Designing a minibinder against an ESAT-6-like protein

A tryptophan sits midway along a helical face of an ESAT-6-like protein from Streptomycetaceae, offering both a broad ring for packing and an NH group for hydrogen bonding. This protein was the target for a 91-residue minibinder of three helices. All structures and effects on binding described here came from computation, not experiment.

Target sequence: MSELKVTYASLDTAAADIRAAASDLRRQLDDLLSKVRRVANTWEGDTFQAFQATQNEWNRRAEHMQQVLNDVATRVQNASGSYAATDRKTSTYFDGGY

Starting binder sequence: SLARLEALARALREYIRELEKAYAQDPRDRRQIARLIREHPENADILREIYDDAEQIERSEAELIRIFSELLAAVSRSLRRRRRRRRRRRR

A model of the two together, with the target as the first chain:
Amino acid sequence: MSELKVTYASLDTAAADIRAAASDLRRQLDDLLSKVRRVANTWEGDTFQAFQATQNEWNRRAEHMQQVLNDVATRVQNASGSYAATDRKTSTYFDGGY
Amino acid sequence: SLARLEALARALREYIRELEKAYAQDPRDRRQIARLIREHPENADILREIYDDAEQIERSEAELIRIFSELLAAVSRSLRRRRRRRRRRRR
């Protein structure tokens, strides 16, 4: 297991890895929910209704987790400093002065 | 920037706690599926697939906990170094 060091390059790599993990998790959930939907179409009764409640909880939790993963990836990218701001006030002052 | 690293560390700590709660609860959900396999053998094949998918999601959660924890540790080390260097430059 490699130790993650905080550098501009390692933060960008971590952001990409987190975004890939979010995409994979989204795919895993879509597959699971498709299978649950197929079973749900054939079932009745209280036991199946309890299973559907658990499946709904999985969906909500996984959607929240995807949001968390994307938020962390964005924060990691921002912390890397990949988007340096240009000092526009100095340029505007000399351009507009005359 | 120091402020952005501080915000990242706070977010990671909160999200690690959320992931750990979900991971600790997931075996309960898989045990429910295992009961359904025994109670509904006519659906056992698809229920086993659902069980395997839930297990894979649990493994993905564990890997994310590991990744976020390593990132938090690295960010925390960088914050301590940057705070020390900032103080020394101001003296």
């Amino acid at each position: 297991m490699s130790e993650l060091k905080v550098t501009y390059a390692s933060l960008d790599t971590a952001a990409a890895d987190i975004r890939a993990a979010a995409s994979d998790l989204r795919r895993q959930l879509d597959d699971l929910l498709s299978k649950v939907r197929r079973v749900a179409n054939t079932w009745e009764g209280d036991t199946f209704q309890a299973f559907q409640a658990t499946q709904n909880e999985w969906n909500r939790r996984a959607e929240h987790m995807q949001q968390v993963l994307n938020d962390v990836a964005t924060r990691v990218q921002n912390a890397s400093g990949s988007y340096a701001a240009t000092d526009r006030k100095t340029s505007t002052y000399f351009d507009g002065g005359y | 920037s120091l402020a952005r690293l501080e915000a990242l560390a706070r977010a990671l700590r909160e999200y690690i706690r959320e992931l750990e709660k979900a991971y600790a609860q997931d075996p309960r959900d898989r045990r429910q599926i295992a009961r359904l396999i025994r109670e509904h053998p006519e659906n056992a094949d698809i229920l086993r697939e659902i069980y395997d998918d839930a297990e894979q999601i649990e493994r993905s959660e564990a890997e994310l906990i590991r990744i976020f924890s390593e990132l938090l540790a690295a960010v925390s080390r960088s914050l301590r170094r940057r705070r020390r260097r900032r103080r020394r430059r101001r003296r």

The binder's second helix lay over that tryptophan, target W58, with the first and third helices extending along the same face. Each candidate was made from, and compared with, the best design so far, called the template. Substitutions always refer to the binder.

The first candidate, D29→E with I33→V, was predicted to strengthen binding. In the second helix, D29 had hydrogen-bonded to target W58. The longer glutamate kept that bond, reached target T54 and formed a salt bridge with target R61, although it also approached the negative charge of target E57. V33 only grazed W58, against which isoleucine had packed. The added reach of E29 may explain the gain, but neither substitution was tested alone. This candidate became the template.

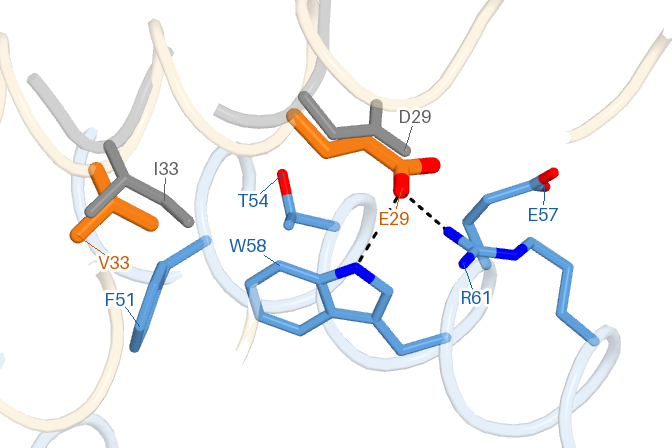
D29→E and I33→V near target T54, E57, W58 and R61, with old side chains in gray, new ones in orange and target residues in blue. These views use one predicted model apiece and draw its polar contacts as dashes; only those that persist from model to model count as bonds in the text.

A7→W and R66→M together left predicted affinity about the same. In the first helix, alanine had scarcely reached target R75, whereas tryptophan lay against R75 and N78 and made a backbone hydrogen bond with R75. Position 66 had no consistent contact before or after. The extra surface brought no net benefit, and the template was kept.

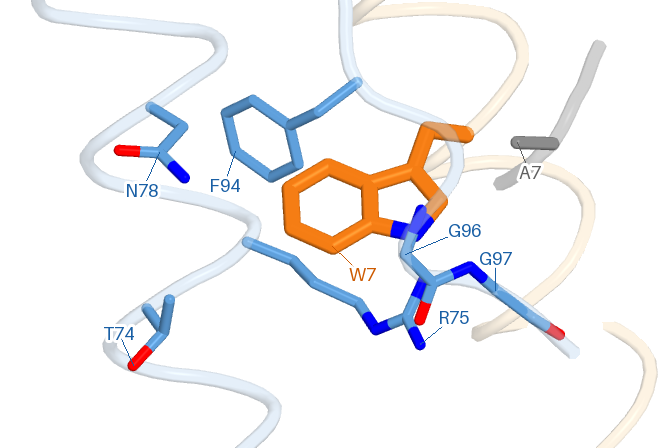
A7→W beside target T74, R75 and N78.

The combination of D53→N, F68→M and R82→Q was predicted to be tolerated, without improving on the template. Along the third helix, N53 exchanged a salt bridge to target K35 for a hydrogen bond and stayed against target L32. M68 retained target I18 but lost L69 and V72, while Q82 lay clear of the target. A neutral amide and a flexible hydrophobic chain thus appeared to be adequate replacements at 53 and 68.

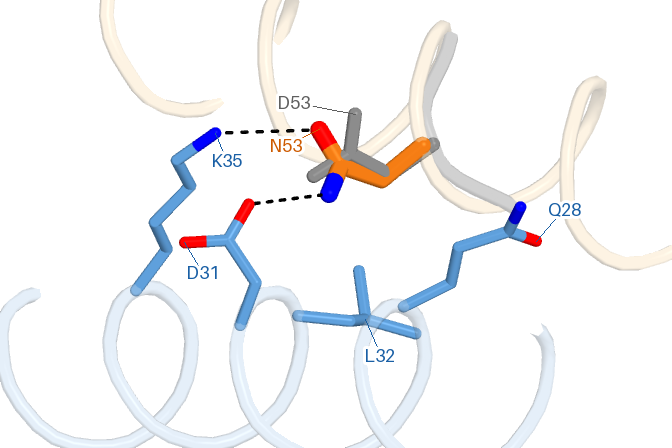
D53→N among target Q28, D31, L32 and K35.

With R4→Y, I57→L and L64→V, predicted affinity was much higher. Y4 rested on target N78 and A79, as arginine had, but without its hydrogen bond. L57 gave up packing against target L25, Q28, L29 and L32 and made a backbone hydrogen bond with Q28. V64 touched target M65 as well as L69. Elsewhere, binder N43 gained a hydrogen bond to target W43, and binder D26 lost its salt bridge to target R61. The third helix may have seated better, though these contacts do not readily explain so large a gain. All three substitutions entered the template.

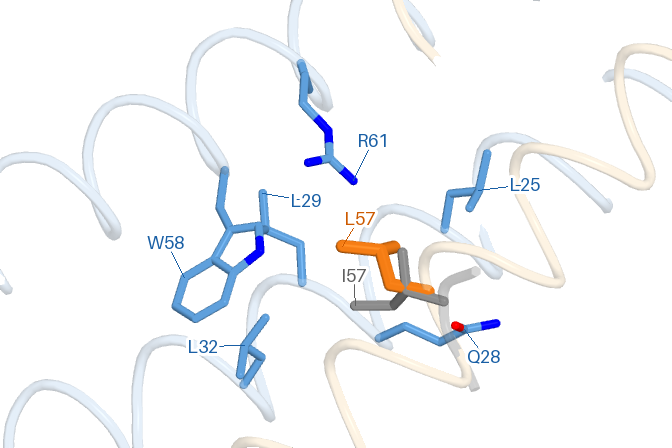
I57→L surrounded by target L25, Q28, L29, L32, W58 and R61.

N43→Y, F68→Y and S78→A were computed to be strongly unfavorable as a set and were discarded. The loop residue Y43 replaced the hydrogen bond to target W43 with packing and bonded to the backbone of target T42. A78 touched target V6 just as serine had. F68 had occupied a hydrophobic patch of target V68, L69 and V72, but tyrosine shifted toward I18 and lost the latter two. A hydroxyl is costly to bury without a partner, which offers one possible explanation.

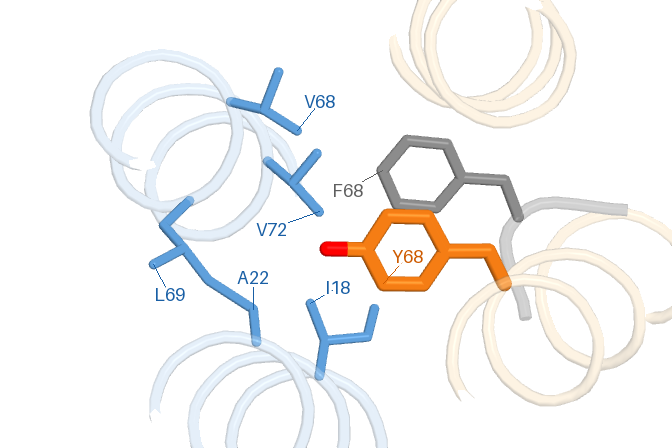
F68→Y near target I18, V68, L69 and V72.

The next candidate carried Y4→N, Q56→S and F68→Y and was predicted to weaken binding greatly. N4 preserved the contacts with target N78 and A79 and added a hydrogen bond, while position 56 remained at the fringe of target Q28. Y68 touched target I18, L69 and V72, again with no hydrogen bond, and binder V64 lost target M65. Two large losses sharing Y68 cast suspicion on its hydroxyl. The template stayed.

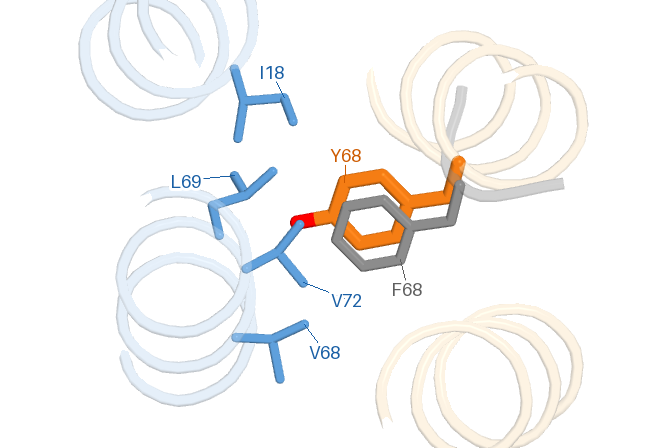
F68→Y against target I18, V68, L69 and V72.

Together, Y23→R, E29→D and S60→G were predicted to destabilize the complex, and none was retained. From its loop, Y23 had lain against target R61 and M65 and hydrogen-bonded to H64 and the R61 backbone. Arginine, sharing the charge of R61, hardly touched it. D29 kept the salt bridge to R61 but no longer packed against target T54 or E57. G60 lost the hydrogen bond to target Q28, and glycine also tends to loosen helices. Any of these losses could have contributed.

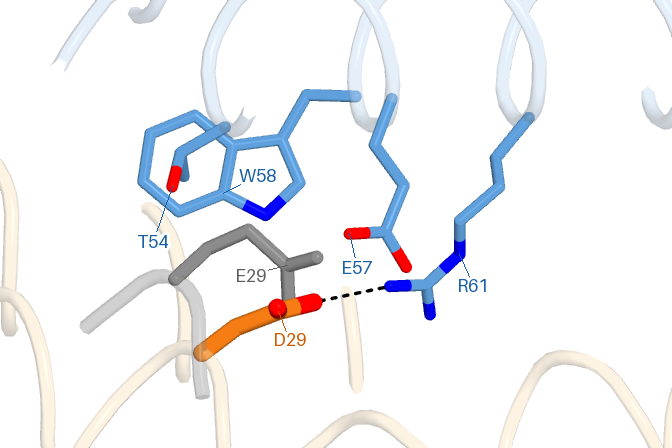
E29→D beside target T54, E57, W58 and R61.

L19→I, E63→W and L71→I were predicted to be severely damaging and were dropped. No reliable bound arrangement emerged, so the new contacts could not be read. In the template, L19 met target M65, L71 met target L4, and E63 had no lasting partner. Isoleucine branches closer to the backbone than leucine and might have fitted these sites poorly, but the bulky tryptophan could also have been responsible.

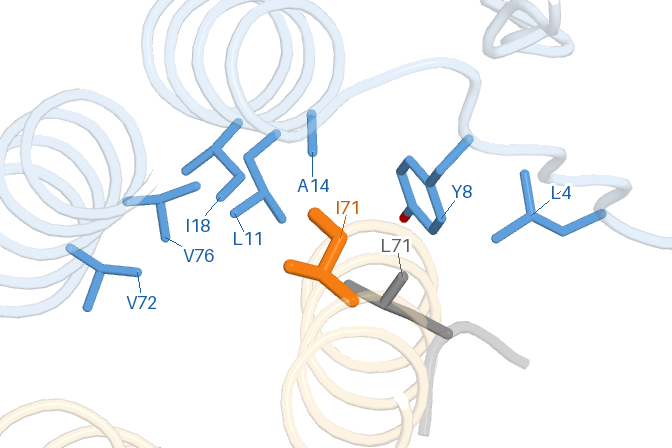
L71→I near target L4, L11, A14, I18, V72 and V76.

Predicted affinity was lower for S1→E, D53→S and E61→L, so the template stood. E1 made no persistent contact. S53 reduced the salt bridge with target K35 to a hydrogen bond, and binder E49 lost its own bridge to that lysine. L61 gained target L25 but surrendered the bridge to target R61. Since N53 had been tolerated, the cumulative loss of charge pairs seems a likelier cause than the loss at 53 alone.

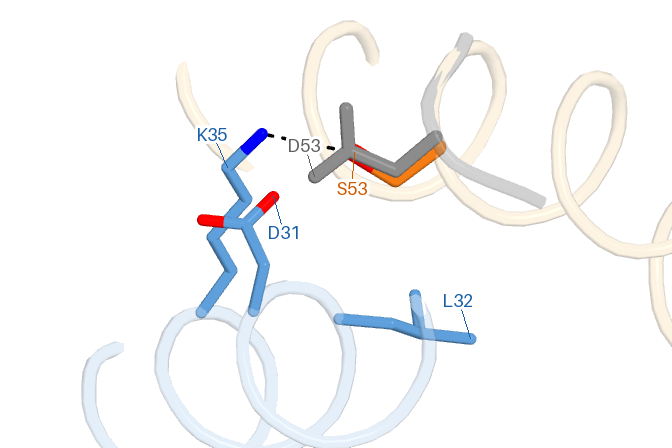
D53→S beside target D31, L32 and K35.

Y4→N with R81→M had little effect on predicted binding and was not adopted. N4 left target N78, stayed on A79 and hydrogen-bonded to S82. Position 81 remained free of regular contacts. The ring at position 4 therefore seemed dispensable, which strengthened the case against Y68 in the earlier candidate containing N4.

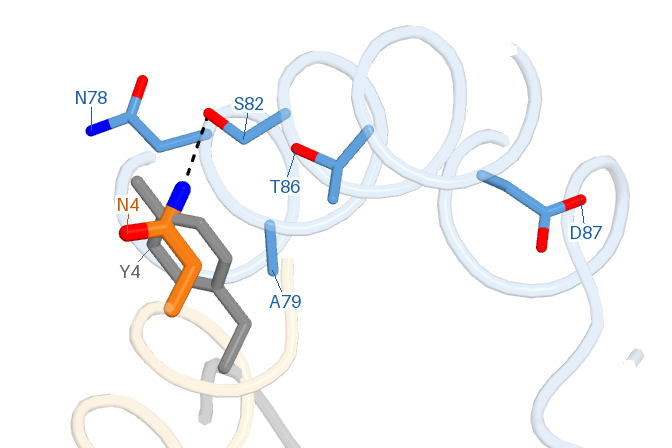
Y4→N near target N78, A79 and S82.

A candidate bearing H40→A, E49→L and A74→R was computed to be highly unfavorable, and the template was kept. Its bound position was too uncertain to assign contacts. H40 had covered target W43 and T47, E49 had paired with target K35, and A74 had nestled against target L4 and V6. The substitutions removed a ring and an acid and put a long, charged chain in a small residue's place, any of which might have disrupted docking.

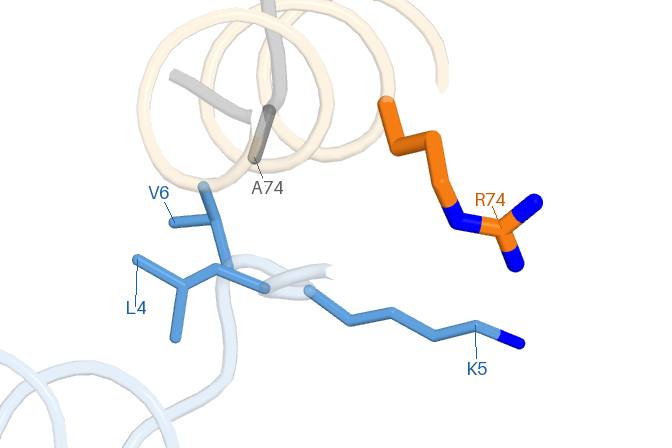
A74→R near target L4, K5 and V6, with the variant laid onto the template's pose.

Y4→P, E63→T and V64→L were predicted to weaken binding sharply and were set aside. P4 touched target A79 and S82 in place of N78 and A79, and T63 stayed off the interface. L64 met the same target M65 and L69 as valine, while binder L71 lost target L4. The contacts leave the size of the loss unexplained. Proline may have distorted the first helix, or restoring leucine at 64 may have undone part of the earlier gain.

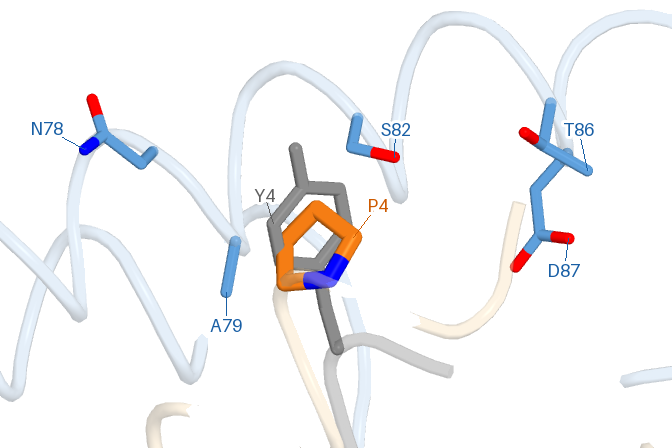
Y4→P near target N78, A79 and S82.

The pair A22→I and I67→A was predicted to be roughly neutral, leaving the template in place. I22 only brushed target H64, and neither A22 nor either residue at 67 engaged the target consistently. Binder contacts with target W43, L4 and V6 lapsed elsewhere without evident cost.

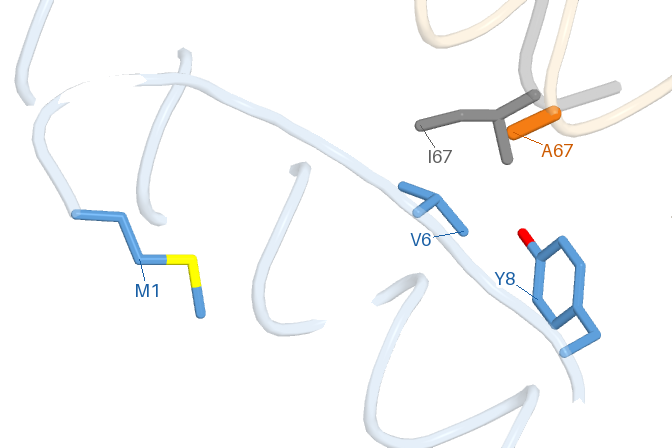
I67→A with target M1, V6 and Y8.

R35→K, Q56→H and E63→D made no appreciable difference to predicted affinity and were not carried forward. H56 leaned on target Q28 more fully than glutamine had. Positions 35 and 63 kept their charges and remained away from the target, consistent with the small effect.

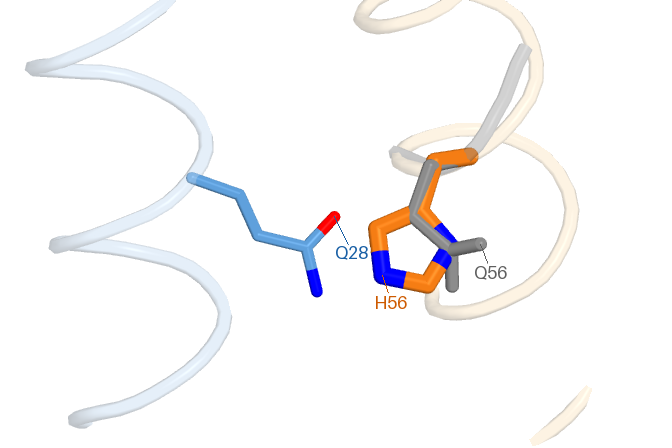
Q56→H beside target Q28.

Combining S1→Y with Y4→H was predicted to destabilize the complex. Serine had just skimmed target A79, whereas Y1 lay against target S82 and Y83. H4 kept target N78 and A79, but binder L71 lost target L4. That contact had also vanished in a neutral candidate, so the cause remained unclear. The template was unchanged.

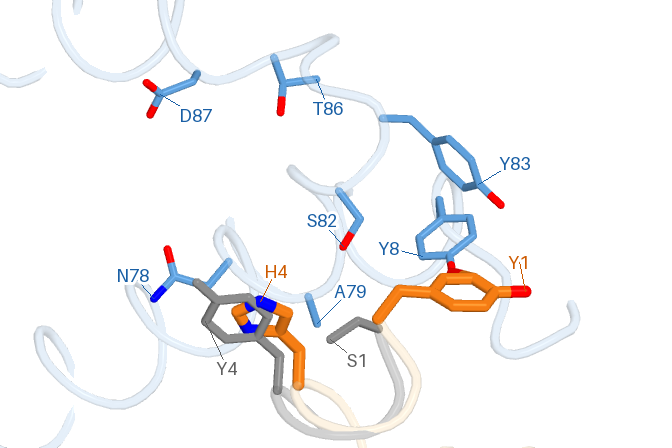
S1→Y and Y4→H near target N78, A79, S82 and Y83.

Y4→A and L5→R were predicted to be tolerated but offered no advantage. A4 kept only target A79. R5 also settled against A79, where leucine had lightly touched target V6, L11 and A79. Again, position 4 appeared not to need a large side chain.

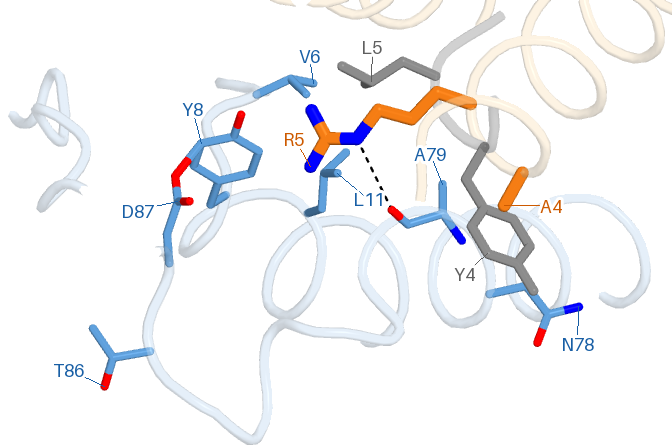
Y4→A and L5→R near target V6, L11, N78 and A79.

The best design overall was the fourth candidate, which carried R4→Y, D29→E, I33→V, I57→L and L64→V. Its interface was modelled with confidence, and its predicted binding was much stronger than that of the starting design.

Final binder sequence: SLAYLEALARALREYIRELEKAYAQDPRERRQVARLIREHPENADILREIYDDAEQLERSEAEVIRIFSELLAAVSRSLRRRRRRRRRRRR

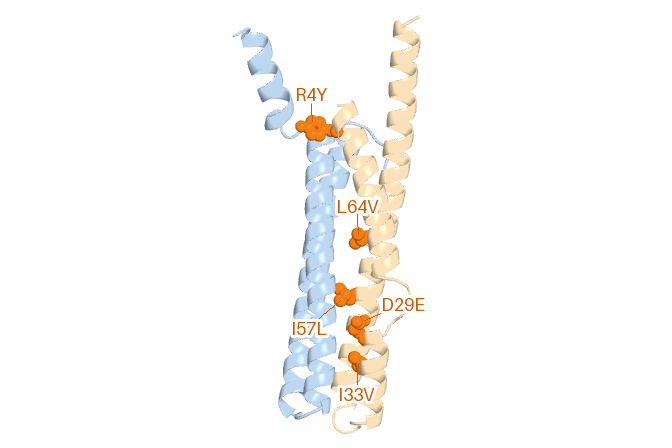
The final complex, with the target in pale blue, the binder in pale orange and side chains that differ from the start as orange spheres.

The predictions favor a hydrophobic strip bordered by polar partners, although substitutions made in groups leave individual contributions uncertain. Binder L19, V64 and F68 covered target M65, V68, L69 and V72, with L57 nearby, while L71 and a small A74 met target L4 and V6. Around target W43 and W58, the favored design placed nonpolar V33, L36, L47 and I50 and the ring of H40. At the borders, it used acidic E29 and E61 for target R61, acidic E49 and D53 for target K35, Y23 for target H64 and S60 for target Q28.

Position 4 accepted tyrosine, asparagine or alanine, and extra bulk at 7, 22 or 56 brought no predicted gain. The predictions argue most consistently against tyrosine at 68. More tentatively, they disfavor proline at 4, a return to leucine at 64, isoleucine at 19 or 71, a large charged residue at 74, and removing several salt bridges at once.